The S1 motif domain of exoribonuclease 2 from Actinobacillus pleuropneumoniae serotype 7 posed a problem of mixed chemistry. Its strands and loops presented valines, leucines, an isoleucine and a phenylalanine alongside an arginine, an asparagine and exposed backbone. A binder had to cover the hydrocarbon without stripping water from polar groups and leaving them unpaired. All structures and outcomes here were computed predictions, and none was tested by experiment.

Target sequence: AVEFDCEIADVSRGGVRAKVIANGAQIFVPFSTLHDKKEEMEFRPEEIALYIKGEKAYQIGQAVKVKLTEVRLETRSIVGNII

Starting minibinder, 64 residues: SNEAREVKRRETRKILEKLRDMARKIARALFSGGISPGEREKYKRLLKNIAALMMQLRAELEEQ

This is the structural model for those sequences.
Amino acid sequence: AVEFDCEIADVSRGGVRAKVIANGAQIFVPFSTLHDKKEEMEFRPEEIALYIKGEKAYQIGQAVKVKLTEVRLETRSIVGNII
Amino acid sequence: SNEAREVKRRETRKILEKLRDMARKIARALFSGGISPGEREKYKRLLKNIAALMMQLRAELEEQ
Repeated sequence: AVEFDCEIADVSRGGVRAKVIANGAQIFVPFSTLHDKKEEMEFRPEEIALYIKGEKAYQIGQAVKVKLTEVRLETRSIVGNII
Repeated sequence: SNEAREVKRRETRKILEKLRDMARKIARALFSGGISPGEREKYKRLLKNIAALMMQLRAELEEQ
């Protein structure tokens, strides 16, 4: 599988923005791809982090590997999944 | 295994083709006009990101 080494650059209401370490390209990772139950997810803007089942799962500065899934012209974004 | 490597190469080539096709669409939109300055900047950022990913994938393909 084709994957990129990234660092989380932002966590916002809809997802995670990952920055490819080698070149700075930005890939968006929707929250829906990170967990299937919305009621178990809590975005905490003051920590720039996503909690899942009460535990911090994703946060700004975190190293992640991302697999590219698509380019969405309607949102002008490159979309991927954290693996 | 050689089969796993060849599958990865095929997948990489398919991703490169999709990225190149998308880059062409974005470039045409940028040159046709009728786009607000804010939308133009978003398209330029997207195109820059696509190009960076393509360069990385092409380099990886040549190393295999």

The starting design, the first baseline, met the target with two helices. From helix 1, Glu11 and Ile15 lay against target Val2, Leu19 against target Leu68, and Met22 and Ile26 around target Leu73. From helix 2, Leu46, Ile50, Leu53 and Leu57 covered a patch that included target Val71, Ile78 and Phe4. Binder Glu39 formed a salt bridge with target Arg76, while binder Ala52 and Gln56 hydrogen-bonded to target Asn23. All mutations were made in the binder, each on the baseline, meaning the best design up to that point.

Lys25→Phe/Leu46→Tyr/Ala52→Gln underperformed badly in silico. Binder Leu46 had nestled among target Val71, Arg76, Ser77 and Ile78, Lys25 had grazed target Leu73, and Ala52 had sat against target Asn23. The mutant could not be placed reliably, so there were no new contacts to interpret. A tyrosine ring and hydroxyl may have been a poor fit for the leucine's niche, but any of the three mutations could have been responsible. None was kept.

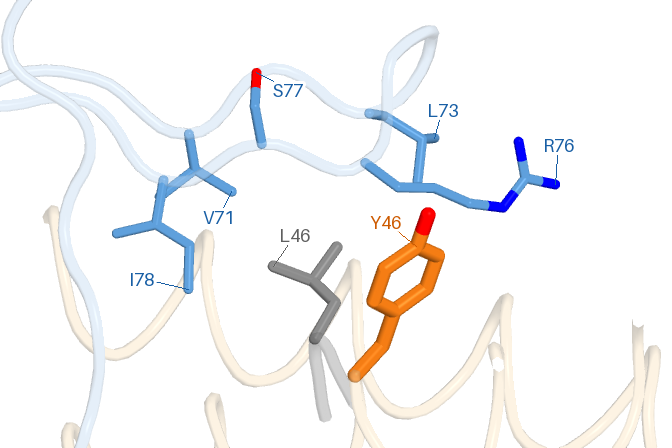
Leu46→Tyr near target Val71, Leu73, Arg76, Ser77 and Ile78, with the old side chain in gray, the new one in orange and target residues in blue. Throughout, dashed lines are the polar contacts of just the one model drawn; some don't hold up in repeat predictions, and the text doesn't count them.

With Glu11→Met/Asn49→Leu, the modelled interaction became much weaker, and the starting design remained the baseline. Glu11 on helix 1 had touched target Val2, and Asn49 on helix 2 had rested on target Ala25. Both replacements offered hydrocarbon to nonpolar neighbors, yet no dependable binding arrangement emerged, leaving the cause unresolved.

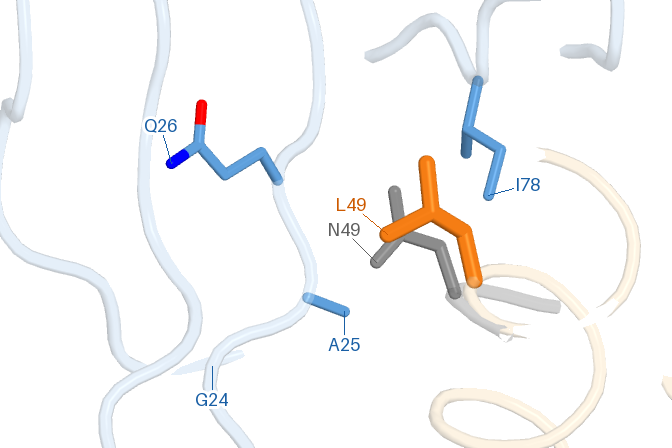
Asn49→Leu beside target Gly24, Ala25, Gln26 and Ile78.

Ile15→Met/Asn49→Asp was predicted to boost binding greatly. Where Ile15 had reached only target Val2, the longer, more flexible methionine also reached target Leu68 and Thr69. Asp49 stayed on target Ala25 and added a hydrogen bond to the backbone of target Gln26, a natural role for a carboxylate, which readily accepts from a backbone NH. Either gain could have driven the improvement. Elsewhere, binder Lys25 settled onto target Leu73, and binder Lys42 came close to the like charge of target Arg76. This mutant became the baseline.

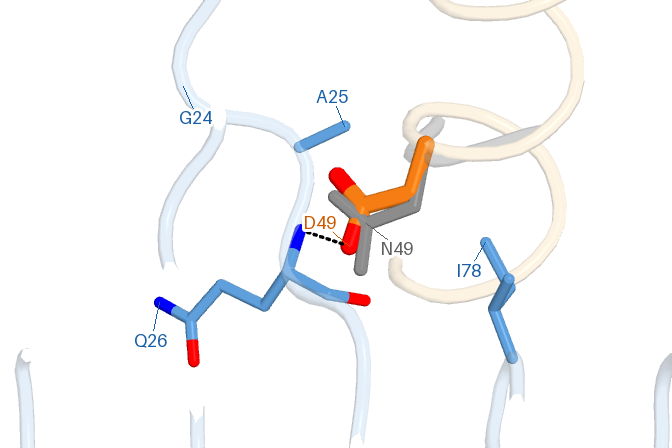
Asn49→Asp beside target Gly24, Ala25, Gln26 and Ile78.

Glu11→Phe/Glu39→Arg sharply diminished predicted binding and was discarded. Glu39 on helix 2 had paired with target Arg76, whereas arginine there found no lasting partner. Glu11 had by now only brushed target Val2, and phenylalanine did no more than brush target Leu68 and Thr69. The binder shifted, moving its Leu19 from target Leu68 to Ile78 and pulling its Met15 and Lys25 off target Val2 and Leu73, respectively. Reversing a charge near the target's arginine was a plausible cause, though it was not tested alone.

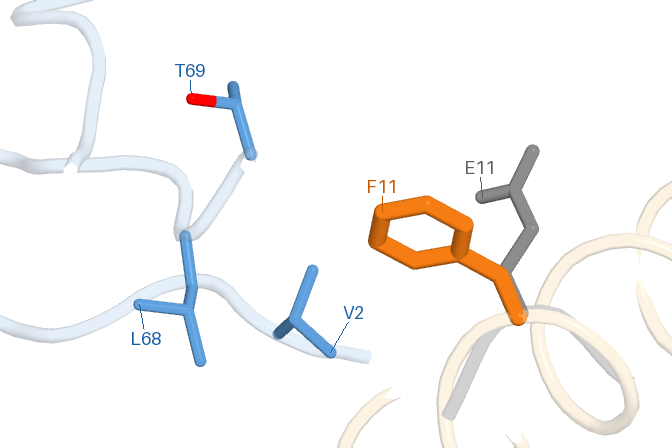
Glu11→Phe near target Val2, Leu68 and Thr69, with the old binder overlaid on the new pose.

The single mutation Leu53→Glu made the modelled interaction far weaker. This helix 2 leucine had been surrounded by target Phe4, Ala25, Leu68 and Ile78. In the mutant, the binder adopted a different pose, with Glu53 forming a salt bridge to target Arg76. Burying a carboxylate among nonpolar groups is costly, which probably made the original arrangement untenable, and the new ion pair did not compensate. Leucine stayed.

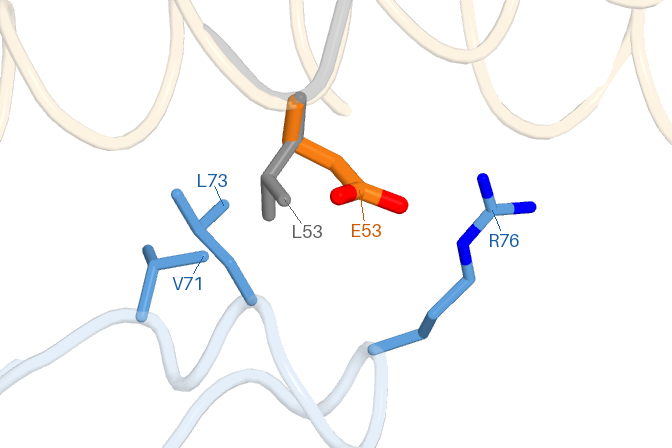
Leu53→Glu near target Val71, Leu73 and Arg76, with the old binder overlaid on the new pose.

Ala29→Ile outperformed the baseline in silico and was carried forward. Neither side chain at this helix 1 position made sustained contact with the target, so the contacts did not explain the gain. An effect on the binder's own packing was conceivable but unproven.

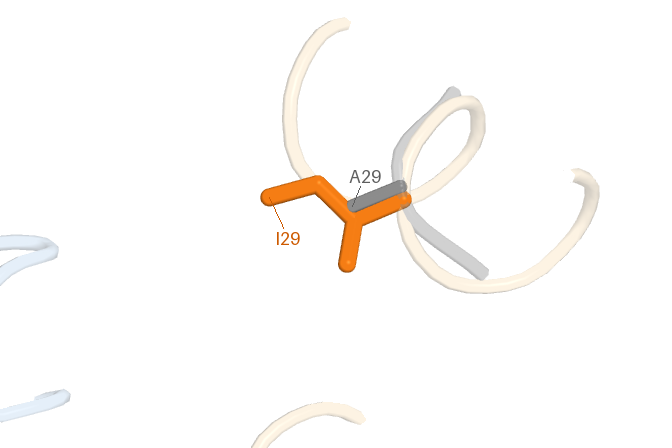
Ala29→Ile, with no target residue near enough to be drawn.

Predicted binding fell steeply with Asp49→Gly/Leu53→Phe. The binder again took up a different pose. Gly49 lacked the aspartate's hydrogen bond to target Gln26 and only skimmed target Val71 and Leu73. Phe53 retained target Ile78 but exchanged the rest of the leucine's neighbors for target Leu73 and Arg76. The lost hydrogen bond, glycine's tendency to destabilize helices and a ring ill-fitted to the leucine's space could each have contributed. The baseline stood.

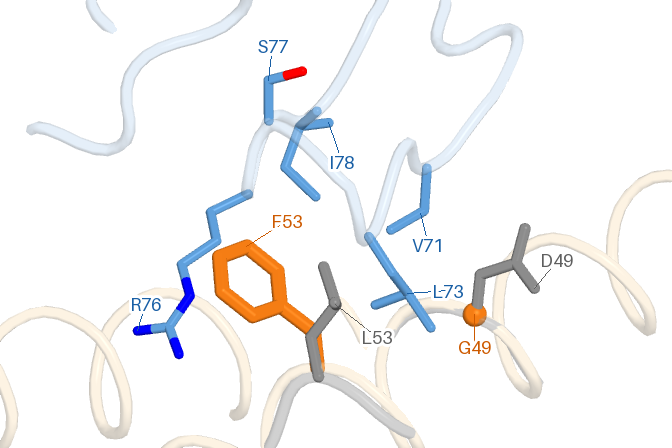
Asp49→Gly/Leu53→Phe near target Val71, Leu73, Arg76 and Ile78, with the old binder overlaid on the new pose.

Met22→Ser/Lys42→Glu/Ile50→Val strengthened the modelled interaction. Lys42 on helix 2 had held a positive charge against target Arg76, and glutamate preserved the contact while turning it into a salt bridge. Ser22 on helix 1 still touched target Val71 but gave up the methionine's reach to target Leu73. Val50 met target Val71 and Ile78, as isoleucine had. Replacing repulsion with attraction was the most obvious chemical explanation, although no mutant isolated it. All three mutations entered the baseline.

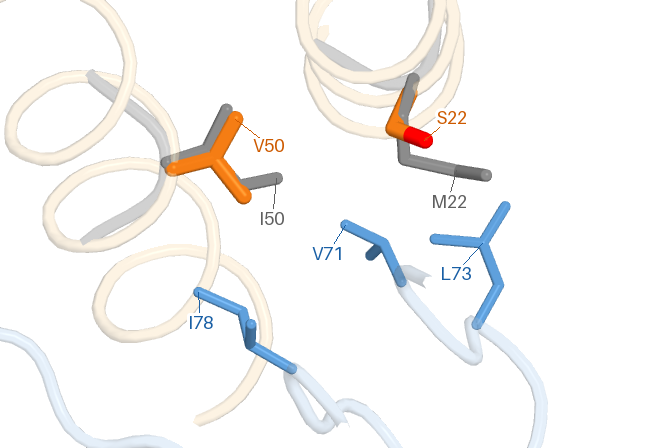
Met22→Ser/Ile50→Val with target Val71, Leu73 and Ile78.

Leu46→Met/Leu53→Val underperformed in silico and was not retained. Met46 kept target Arg76 and Ser77 but traded target Val71 and Ile78 for Leu73. The shorter Val53 reached only target Phe4, losing Ala25, Leu68 and Ile78. On helix 1, Leu19 moved from target Leu68 to Val71, and Met15 picked up target Thr69, a contact that had lapsed in the baseline. Since both replacements were nonpolar, the result suggested that shape mattered as well as hydrophobicity.

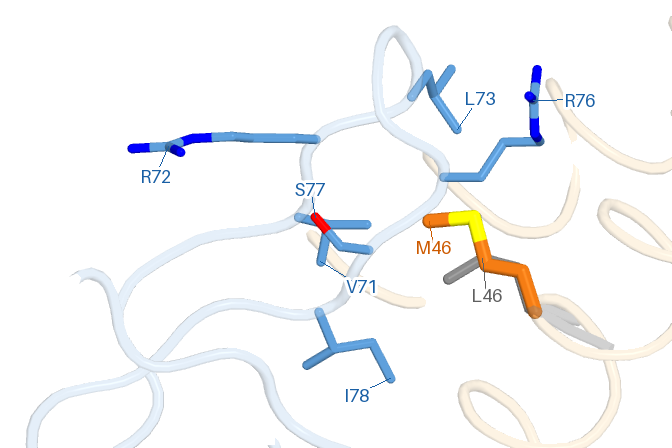
Leu46→Met among target Val71, Leu73, Arg76, Ser77 and Ile78.

For Met15→Trp/Tyr43→Glu/Leu46→Gln, the prediction was greatly diminished binding. Tryptophan kept the methionine's contacts with target Val2 and Leu68 and extended along target Thr69, Glu70 and Val71. Glu43 made a salt bridge to target Arg76, against which the tyrosine had leaned. Gln46, however, lost target Val71 and Ile78 and scarcely reached Arg76 and Ser77. Helix 1 changed partners too: Lys18 and Leu19 met target Val71 and Lys25 met target Arg76, while Leu19, Ser22 and Ile26 let go of target Leu68, Val71 and Leu73, respectively. The added contacts may have been outweighed by a polar amide in the leucine's niche or by crowding from the indole. The mutant was dropped.

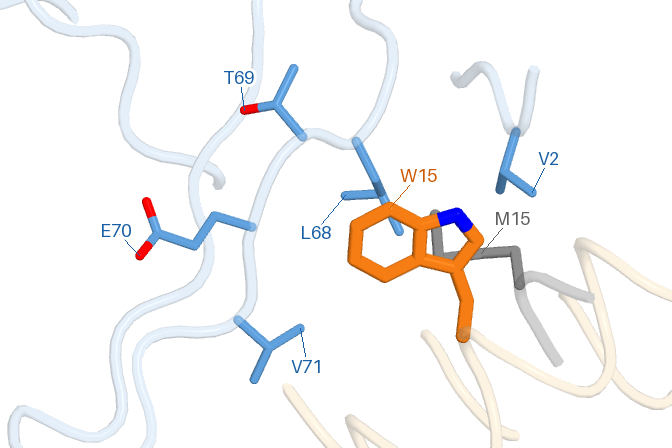
Met15→Trp alongside target Val2, Leu68, Thr69, Glu70 and Val71.

Lys8→Val/Ser22→Val/Gln56→Ile left predicted binding about the same, and the baseline was unchanged. Binder position 8 grazed target Ala1 with either side chain. Val22 added target Leu73 to the serine's contact with Val71, while Ile56 on helix 2 stayed on target Phe4 but could not supply the glutamine's hydrogen bond to target Asn23. The gain and loss may have cancelled, or both may have been unimportant.

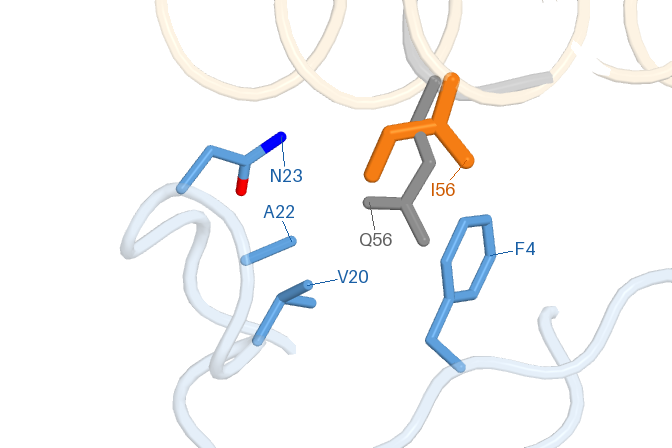
Gln56→Ile near target Phe4, Val20, Ala22 and Asn23.

The modelled interaction weakened with Met15→Leu/Asp49→Ile. Leu15 held on to target Val2 but touched target Phe4 in place of Leu68. Ile49 lay against target Ala25 and Ile78, without the hydrogen bond to the target's Gln26 backbone. Binder Leu19 and Leu53 also came away from target Leu68, and binder Val50 from target Ile78. Extra hydrocarbon at position 49 seemingly could not make up for the missing polar link and looser packing, and neither mutation was kept.

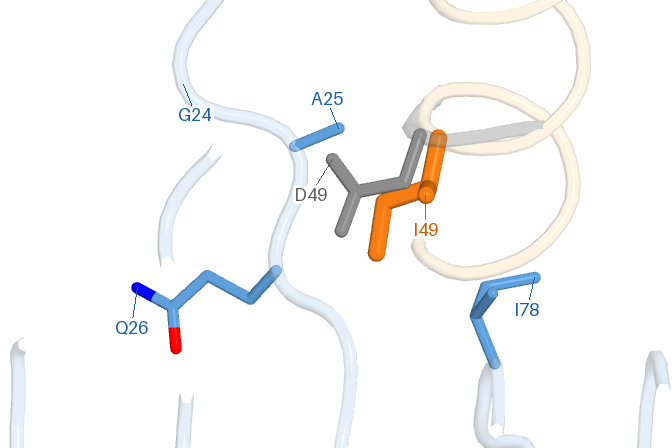
Asp49→Ile beside target Gly24, Ala25, Gln26 and Ile78.

Ala4→Glu/Val7→Glu performed on a par with the baseline in silico and was not adopted. Both positions lay early in helix 1 and had no persistent target contact before or after, consistent with the added negative charge being too remote to matter.

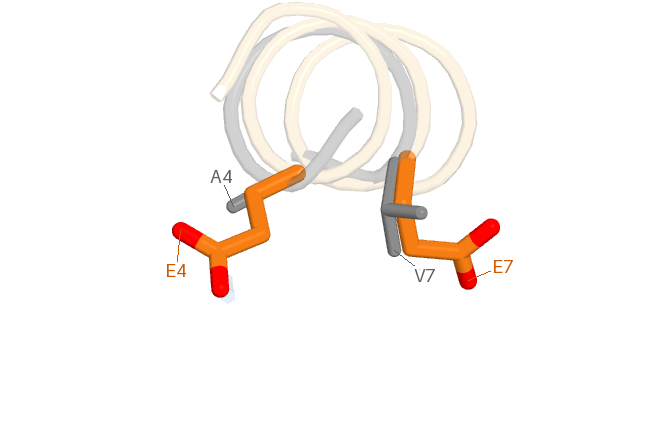
Ala4→Glu/Val7→Glu, with no target residue near enough to be drawn.

Lys25→Thr made no appreciable difference to predicted binding. Threonine on helix 1 touched target Leu73 as lysine had, suggesting that this contact needed neither a long side chain nor a positive charge. The baseline kept lysine.

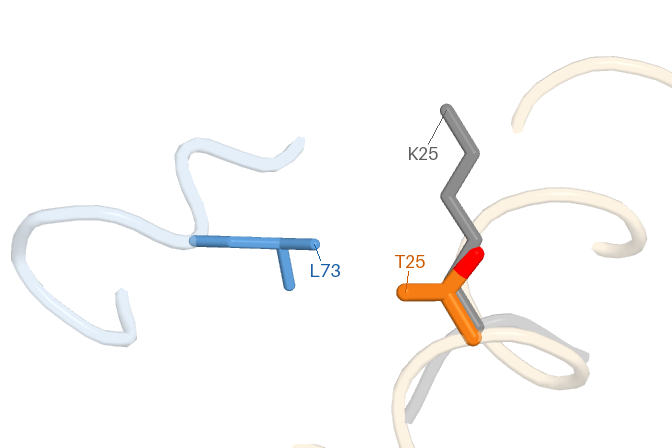
Lys25→Thr next to target Leu73.

After Ala52→Asn, the modelled interaction was about as strong as before. Both residues at this helix 2 position rested against target Asn23 and hydrogen-bonded to it through their backbone. A main-chain bond can survive a change of side chain, which probably accounted for the tolerance. Alanine was retained.

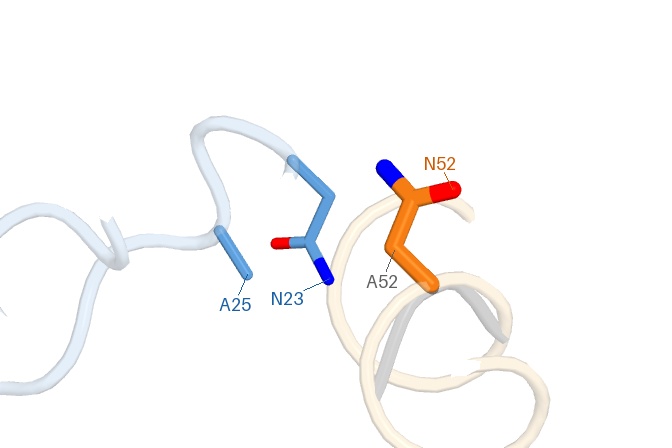
Ala52→Asn next to target Asn23 and Ala25.

Glu11→Gln/Ala51→Thr roughly matched the baseline in silico and did not replace it. Binder position 11 had only a glancing contact with target Val2, whether charged or neutral, and position 51 on helix 2 engaged no target residue consistently in either form.

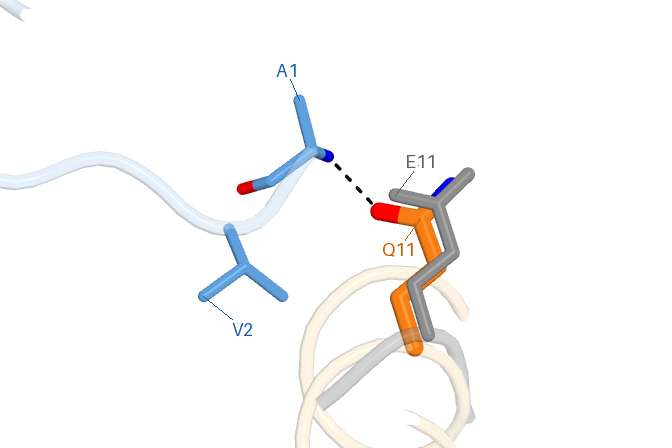
Glu11→Gln near target Ala1 and Val2.

The best design overall carried Ile15→Met/Met22→Ser/Ala29→Ile/Lys42→Glu/Asn49→Asp/Ile50→Val. It far outperformed the starting design in silico, and its interface was predicted with confidence.

Final sequence: SNEAREVKRRETRKMLEKLRDSARKIARILFSGGISPGEREEYKRLLKDVAALMMQLRAELEEQ

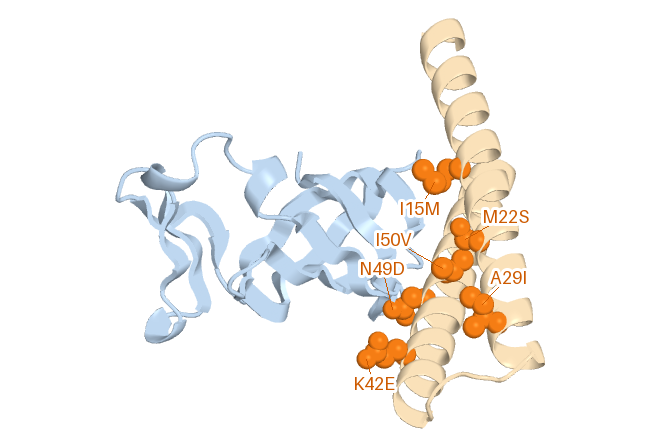
The whole final complex, with the target in pale blue, the binder in pale orange and side chains that differ from the start as orange spheres.

Taken together, the predictions favored a closely fitted aliphatic center on helix 2. Binder Leu53 covered target Phe4, Ala25, Leu68 and Ile78, and binder Leu46 sat among target Val71, Arg76, Ser77 and Ile78, with binder Val50 and Leu57 completing the face. Every mutant that replaced Leu46 or Leu53 lost ground, whether the newcomer was polar, aromatic or another aliphatic shape, although only Leu53→Glu was tested alone. On helix 1, the favored design had a flexible Met15 spanning target Val2 and Leu68, Leu19 on target Leu68 and Ile26 on target Leu73. Binder Ile29 helped without a steady contact.

Around that center, the predictions favored matched polar partners: binder Asp49 for the backbone of target Gln26 and binder Glu42 for target Arg76, each supported only by combined mutations. Binder Ala52 and Gln56 engaged target Asn23, but the substitutions tried there were tolerated, as were those at binder positions 4, 7, 8 and 51. The clearest thing to avoid was a carboxylate in the nonpolar site at position 53. More tentatively, the predictions argued against reshaping the central leucines, putting positive charge near target Arg76, and giving up the hydrogen bond at binder position 49.